Reading a Binder Against an RNase H Type-1 Domain, One Trial at a Time

How does a small protein hold a surface that is greasy in one place, positively charged in another, and edged by a strand whose backbone still wants hydrogen-bonding partners? Nonpolar side chains suit the first feature, negative charge the second, and a well-paired strand the third, but a 68-residue minibinder must serve all three at once.

The target is an RNase H type-1 domain-containing protein from Coptis chinensis; the sequence shown may be one domain of it. The fold is best known from enzymes that cut the RNA strand of RNA-DNA hybrids.

Target sequence: MQMVPSPSPGYMKANCDESKKGNPGPFGIGATFRDDERRIRLVMEKKIGVNTNYLAEVLAILEALEVALEREWVNILIESDSSAAIKVFGTGKLPWWLTQSWENIKGKVVNCIFTTTWREANFSTDLAANKATTMPSTQTYLFEGRPAWIFKWESPHLAYF

Starting binder: QREKLDLEELLEFLEENGVDFEAFDDDDDFDVDDDGDDFFFVLMNGGNIKILIPKSPEAERALRELIR

Predicted structure:
Amino acid sequence: MQMVPSPSPGYMKANCDESKKGNPGPFGIGATFRDDERRIRLVMEKKIGVNTNYLAEVLAILEALEVALEREWVNILIESDSSAAIKVFGTGKLPWWLTQSWENIKGKVVNCIFTTTWREANFSTDLAANKATTMPSTQTYLFEGRPAWIFKWESPHLAYF
Amino acid sequence: QREKLDLEELLEFLEENGVDFEAFDDDDDFDVDDDGDDFFFVLMNGGNIKILIPKSPEAERALRELIR
């Protein structure tokens, strides 16, 4: 008889995005973490230097997963507007220097869903990724809850959060 | 709550309800358009990976509702 663990109410949703200044130019990546009540619990931003769109998209997802697992959020919904990046995680064909990180993630996560971004979630993540491109260092910055620089105004049909 | 996604239970539920999708394992070749227009889900449970490609707009909606 299989004992099902007590279900959590839902998933932690991470909307992932990247932004670039110029071509070539520095990339920023960002992720916005919302709980099952759609409240922002964490915002990640990181400057990753000069990269390709493909690699920046993969790194945004990978870094978001690492941050989530550090917080012991083991049931994760990843949303990205890059079908190509999502396919990379589906096939496991990551760049070789990222495979150890991916194997570690696979060993820790319980449930993970990767899918394309629903439109409403992009505004805050776009802001984080854009902000990251101009940061003076490549450190990862984590903001608990809703940072002051994220405004809740997105579209008239969206609720406050 | 019955919202936890058990991968096998999810696949059985989708099949029993006639949802039009294809399922692939991570070592299968699957065709996703290289220009990135295809919608698909990657599901991972305990290190097991399945790729689900909805074959209709109705199937896509069904999959999105399951993860709400």

On the target, Ile86, Trp102, Ile113 and Trp118 offer nonpolar surface, Lys87 and Lys106 bring positive charge, and the stretch from Asn111 to Thr116 forms the strand. Every structure and every outcome here is computed, a model's reasonable guess and not a measurement. All replacements are in the binder, and each trial is compared with the parent, the best design so far.

1. What happens with Asp38 to Leu and Met44 to Asp together? In the parent, Asp38 only grazes the target's Ser83. Met44, on a strand, lies against target Trp102, Lys106, Val109 and Cys112, and its backbone pairs with Cys112.
Result: The pair is inferior by the score, and the parent stays. The model settles on no reliable placement, so no new contacts can be read. Aspartate's charge probably suits the nonpolar part of this pocket poorly, despite the nearby lysine.

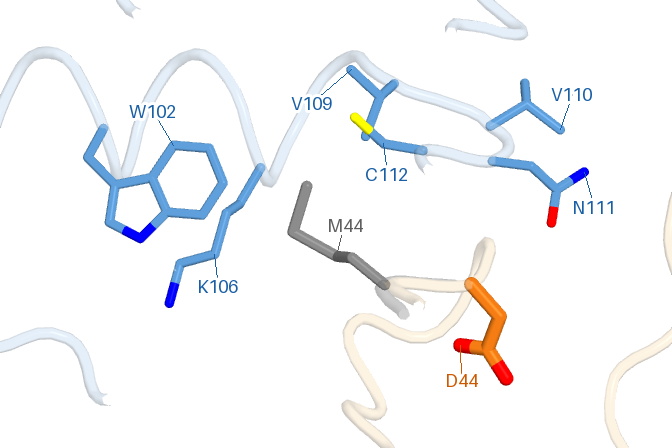
Met44 to Asp, with the old side chain gray, the new one orange, and target residues including Trp102, Lys106 and Cys112 blue. These views use one predicted model apiece and draw its polar contacts as dashes; the text goes by what most predictions agree on, which may be fewer bonds.

2. Can the edges of the interface change freely? Take Glu3 to Lys and Ile51 to Ala. Glu3, in a loop, lightly meets target Pro9; Ile51, on a strand, rests on target Gly90.
Result: The prediction barely moves, and the parent stays. Neither new residue keeps a steady contact, and Gly36 loses its backbone hydrogen bond to target Ser83. These contacts may simply contribute little.

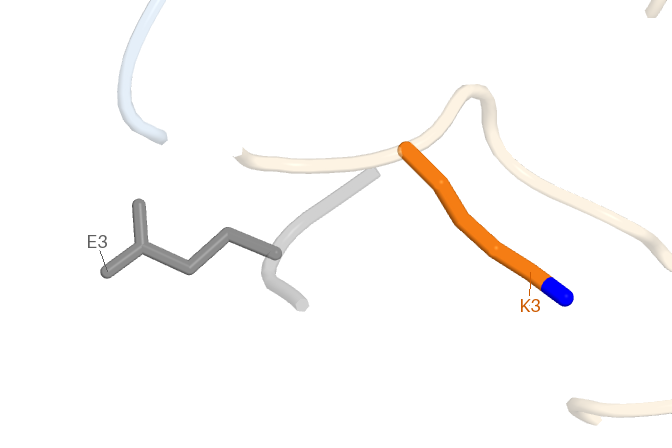
Glu3 to Lys, with the old binder laid onto the new pose and no target residue close enough to be drawn.

3. Position 44 returns with a different side chain: Phe39 to Arg and Met44 to Leu. Phe39 makes slight contact with target Thr115 and Thr116, while Met44 has the contacts described in trial 1. What should we expect?
Result: A predicted gain, and this design becomes the parent. Leu44 keeps every contact of Met44, while Arg39 finds no steady one. The pose shifts: the side chain of Asn45 now bonds to the backbone of target Val110, and Arg64 bonds to Thr115 and the backbone of Thr116, though Gly36 loses its bond to Ser83. The added hydrogen bonds may explain the gain, but neither replacement can be credited alone.

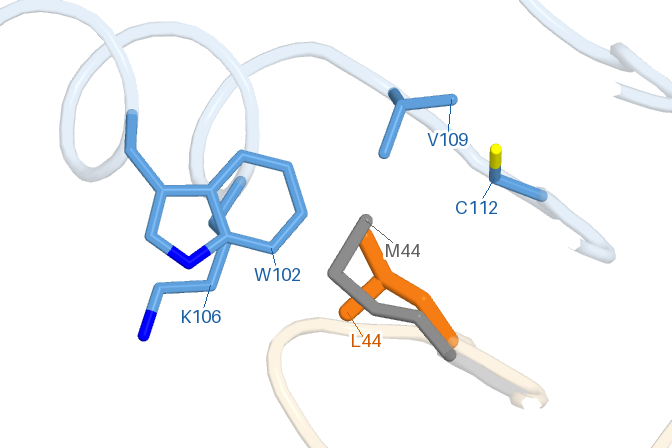
Met44 to Leu beside target Trp102, Lys106, Val109 and Cys112.

4. How much room is there beside the strand? The replacements are Arg39 to Gln and Asn45 to Tyr. Arg39 has no steady contact; the Asn45 side chain hydrogen-bonds to target Asn111 and the backbone of Val110.
Result: The modelled interface deteriorates, and the parent stays. Gln39 brushes target Thr116 and Thr117, but Tyr45 holds nothing. The pose shifts, bringing Phe30 onto Gly90 and Phe40 into backbone bonding with Thr116, while Val42 and Ile49 leave Gly90 and Leu44 leaves Val109. Tyrosine's bulk is a likely problem where asparagine fitted.

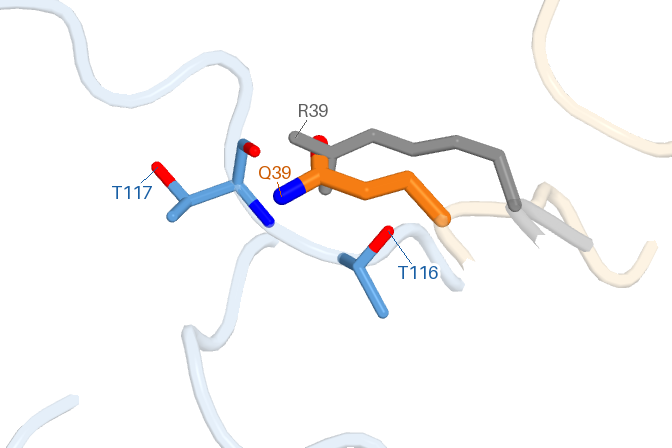
Arg39 to Gln near target Thr116 and Thr117.

5. Does the surface around target Lys87 welcome a negative charge? Try Phe40 to Glu with Phe41 to Met. Phe40 packs against target Ser83, Ile86 and Lys87, and its backbone bonds to Thr115; Phe41 lies on Thr115.
Result: The pair falls far behind the parent, which stays. No dependable pose emerges. Glutamate could attract Lys87, but its charge probably sits badly by Ile86; the share owed to Met41 is unknown.

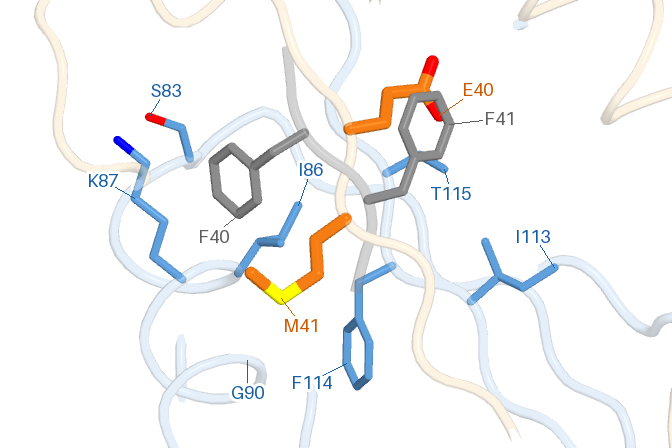
Phe40 to Glu and Phe41 to Met, with target residues including Ser83, Ile86, Lys87 and Thr115.

6. What do two smaller side chains do? The replacements are Leu7 to Val, on the first helix, and Asn45 to Ser. Leu7 has no steady contact, and Asn45 bonds to target Asn111 and the backbone of Val110.
Result: The design comes out ahead in the prediction and becomes the parent. Val7 now lies against target Asn111, and its backbone bonds there too. Ser45 preserves both of asparagine's hydrogen bonds, perhaps because it is small yet still polar. The two effects are not separated.

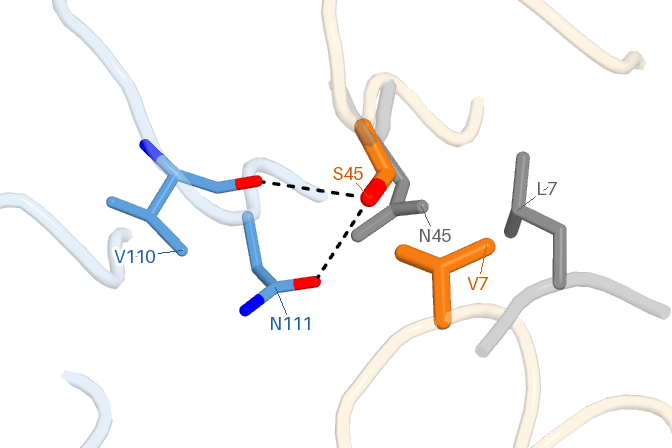
Leu7 to Val and Asn45 to Ser near target Val110 and Asn111.

7. Does aspartate at 44 fare differently in this newer parent? The pair is Asp38 to Thr and Leu44 to Asp. Asp38 now bonds to and packs on target Ser83; Leu44 sits against Trp102, Lys106, Val109 and Cys112, with its backbone paired to Cys112.
Result: A predicted loss, so the parent stays. The binder adopts a different pose, in which Thr38 just reaches Thr115 and Thr116 and Asp44 has no steady contact. As in trial 1, a charged side chain seems a poor match for this largely nonpolar pocket, though position 38 changes both times.

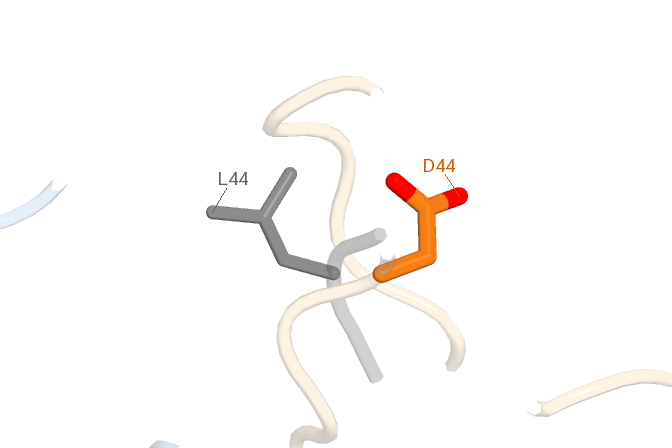
Leu44 to Asp, with the old binder laid onto the new pose and no target residue close enough to be drawn.

8. Can a shorter polar residue stand in for arginine? Consider Ala62 to Val and Arg64 to Gln, both on the third helix. Ala62 has no steady contact. Arg64 hydrogen-bonds to target Thr115 and Thr116, including the backbone of Thr116, and packs on Trp118.
Result: By the score this is far inferior, and the parent stays. The placement is unreliable. Glutamine is probably too short to replace all that arginine does, but Val62 may share the blame.

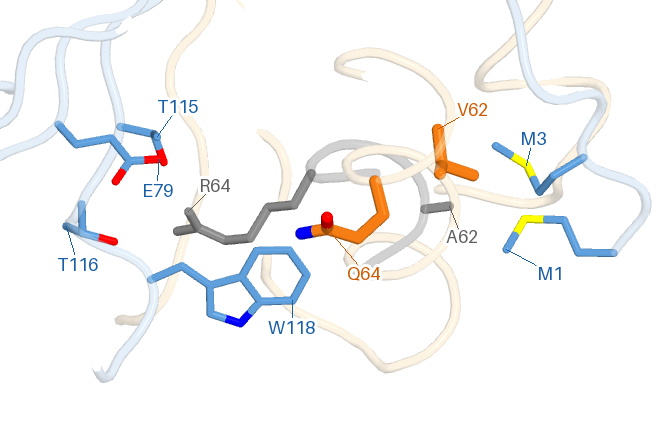
Ala62 to Val and Arg64 to Gln, with the variant laid onto the earlier pose and target residues including Thr115, Thr116 and Trp118.

9. What if arginine gives way to a nonpolar residue, while the strand changes too? The replacements are Val42 to Pro and Arg64 to Leu. Val42 packs on target Ile86, Gly90 and Phe114 and pairs with Phe114 through its backbone; Arg64 has the contacts just described.
Result: The modelled interface deteriorates severely, and the parent stays. Again no trustworthy pose appears. Proline generally disrupts strand pairing and leucine's side chain cannot hydrogen-bond, so either may be responsible.

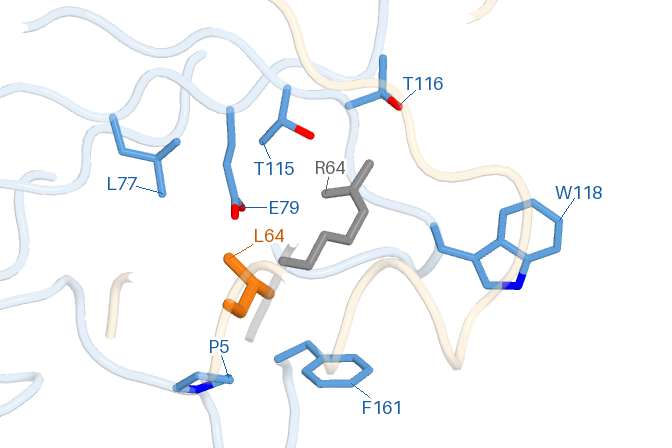
Arg64 to Leu, with target residues including Thr115, Thr116 and Trp118.

10. How much does the contact with Ser83 matter? Here Glu3 becomes Asp and Asp38 becomes Met. Glu3 lightly touches target Pro7 and Ser8; Asp38 bonds to and packs on Ser83.
Result: The score is essentially unchanged, and the parent stays. Asp3 lies loosely by Ser8 and Pro9, and Met38 has no steady contact, but Arg39 gains a hydrogen bond to Thr116. That bond may offset the loss at Ser83.

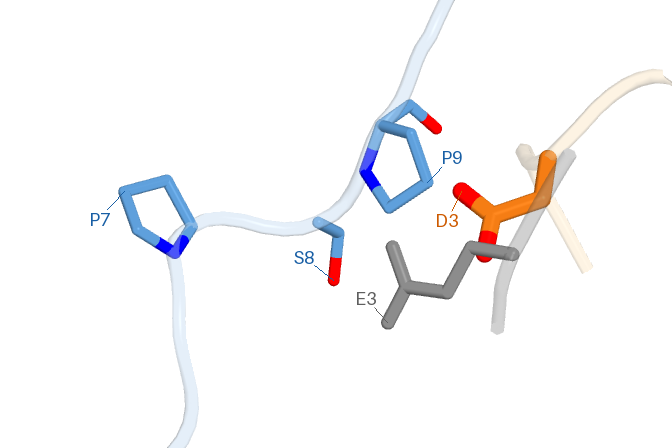
Glu3 to Asp near target Pro7, Ser8 and Pro9.

11. Are positive charges useful at both ends of the binder? The pair is Lys4 to Leu and Arg68 to Gln. Lys4 packs on target Pro9 and Gly10, whereas Arg68 sits near the target's Arg38, a like charge.
Result: The modelled interface improves, and this design becomes the parent. Leu4 reaches Gly10, Tyr11 and Asn75, and Gln68 hydrogen-bonds to Lys13. Less charge repulsion and a better nonpolar match to Tyr11 are plausible causes, but their shares are unknown.

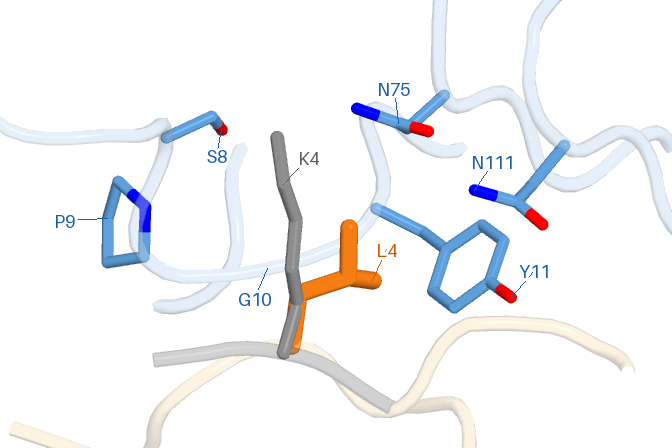
Lys4 to Leu, with target residues including Pro9, Gly10, Tyr11 and Asn75.

12. Does one extra carbon in an acidic side chain matter? Asp26 becomes Glu, and Glu60 becomes Ile. Asp26 lightly touches target Gly90 and Thr91; Glu60 does the same with Trp118.
Result: The design drops far behind in the prediction, and the parent stays. No pose can be trusted. The old contacts at both positions are so light that they do not explain so large a loss.

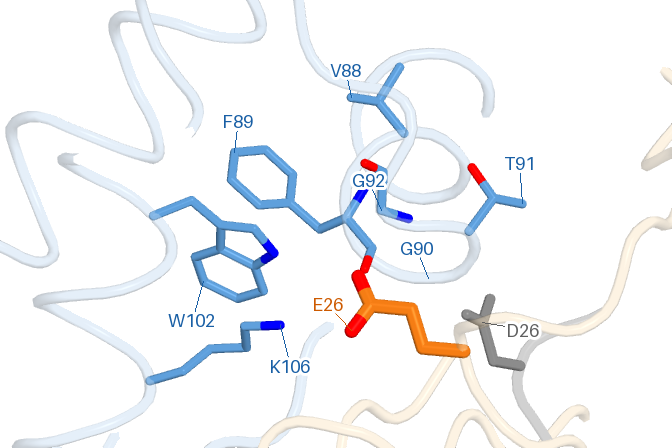
Asp26 to Glu, with the variant laid onto the earlier pose and target residues including Gly90, Thr91 and Lys106.

13. Can position 40 be polar without being charged? Gln1 becomes Tyr, and Phe40 becomes Gln. Gln1 has no steady contact; Phe40 packs on target Ser83, Ile86 and Lys87, with a backbone bond to Thr115.
Result: There is a large predicted loss, and the parent stays. The pose is unreliable once more. Glutamine's polarity probably matches Ile86 poorly, in line with trial 5, though Tyr1 is not excluded.

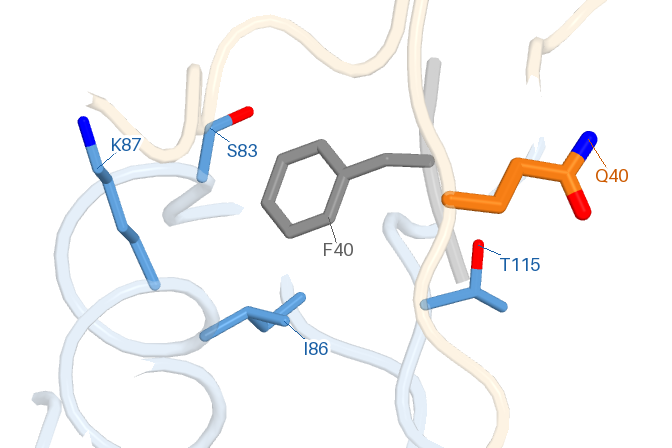
Phe40 to Gln, with the variant laid onto the earlier pose beside target Ser83, Ile86, Lys87 and Thr115.

14. Can two third-helix positions take new nonpolar residues? Try Arg61 to Val and Ile67 to Met. Arg61 packs on target Trp118, and Ile67 on Leu77 and Ile113.
Result: The pair is inferior by the score, and the parent stays. Met67 keeps both contacts, but Val61 has none that is steady. Val42 gains Ile86, while Leu4 loses Gly10 and Asn75. Valine is probably too short to reach Trp118.

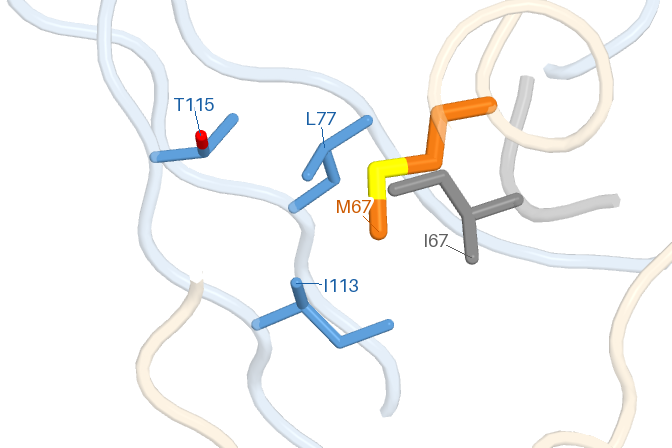
Ile67 to Met beside target Leu77, Ile113 and Thr115.

15. Would keeping the positive charge at 61 help? This time Arg61 becomes Lys and Ile67 becomes His. The old contacts are those of trial 14: Trp118 for Arg61, Leu77 and Ile113 for Ile67.
Result: The variant comes out behind, and the parent stays. Lys61 has no steady contact. His67 keeps Leu77 and Ile113 and adds Tyr11, and Val42 gains Ile86. Histidine's polarity may suit its nonpolar neighbors less well, but the loss at Trp118 is an equal candidate.

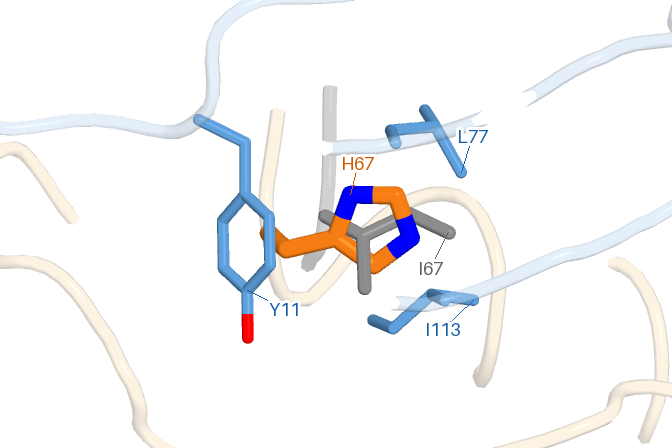
Ile67 to His beside target Tyr11, Leu77 and Ile113.

16. Is an aromatic ring needed at position 30? The replacements are Phe30 to Glu and Asp33 to Asn, both in a loop. Phe30 packs on target Lys87 and Thr91, with a backbone bond to Lys87; Asp33 has no steady contact.
Result: Little changes in the prediction, and the parent stays. Neither new residue makes a steady contact. Gln68 now packs on Trp118, while Arg61 comes near Arg119, a like charge. The new contact may roughly balance what is lost.

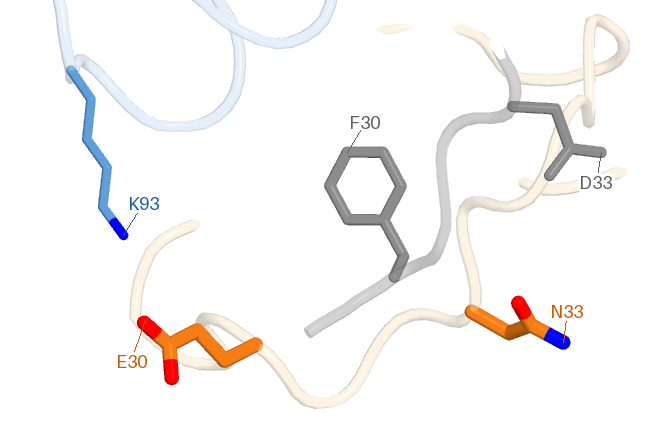
Phe30 to Glu and Asp33 to Asn, with the old binder laid onto the new pose and target Lys93 drawn.

17. What if Glu26 returns with a different partner? Asp26 becomes Glu, and Phe40 becomes Met. Asp26 only grazes target Gly90 and Thr91; Phe40 has the contacts listed in trial 13.
Result: The design is superior by the score and becomes the parent. Glu26 packs on Thr91 and forms a salt bridge with Lys106, plausibly thanks to its longer reach. Met40 keeps Lys87 and the backbone bond to Thr115 but gives up Ser83 and Ile86. Elsewhere, Asp37 forms a salt bridge with Lys87, Leu4 pairs with Pro9 through backbones, and Gln68 packs on Trp118. The credit remains shared.

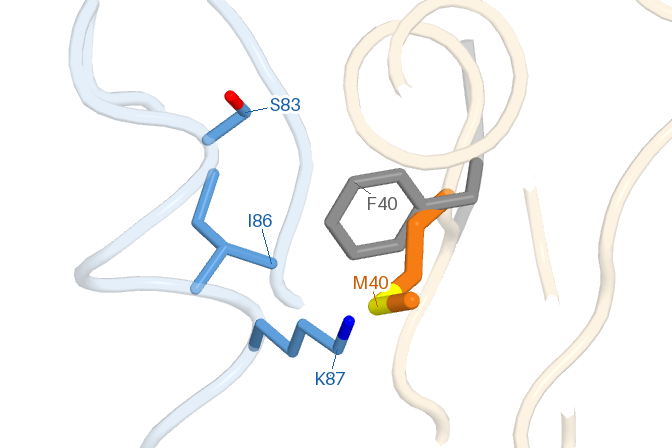
Phe40 to Met beside target Ser83, Ile86 and Lys87.

That last design is the overall best, and it is predicted to be far better than the start.

Final binder: QRELLDVEELLEFLEENGVDFEAFDEDDDFDVDDDGDDRMFVLLSGGNIKILIPKSPEAERALRELIQ

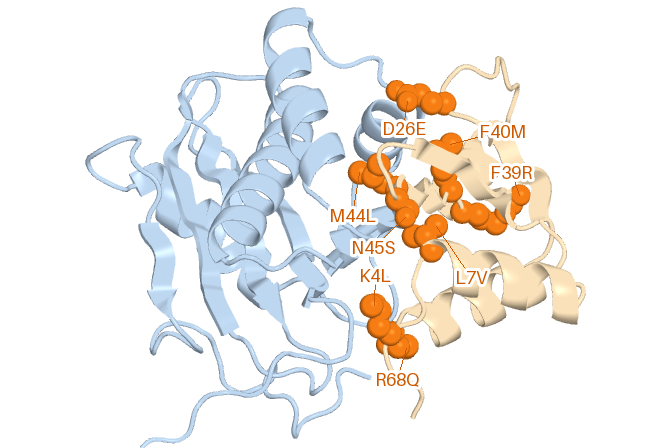
The whole final complex, with the target pale blue, the binder pale orange, and the side chains that differ from the start shown as orange spheres.

What does this target want from a binder? The predictions favor a nonpolar residue at 44, against Trp102 and Val109; methionine and leucine both serve, and aspartate loses twice. Position 40 favors phenylalanine or methionine over glutamate or glutamine. Val42 should stay suited to strand pairing, so proline is best avoided. Arg64 looks valuable for its bonds to Thr115 and Thr116 and its contact with Trp118. A small polar residue suits position 45, and tyrosine there looks risky. Leucine at 4, valine at 7 and isoleucine at 67 fit their surroundings, and glutamate at 26 can answer Lys106. At 68, near Arg38, a neutral residue looks safer than a positive one. Positions 3, 30 and 51 appear more forgiving, and 38 tolerates methionine in one trial. Because every trial pairs two replacements, each lesson keeps some doubt, and whether any of these designs truly binds is unknown.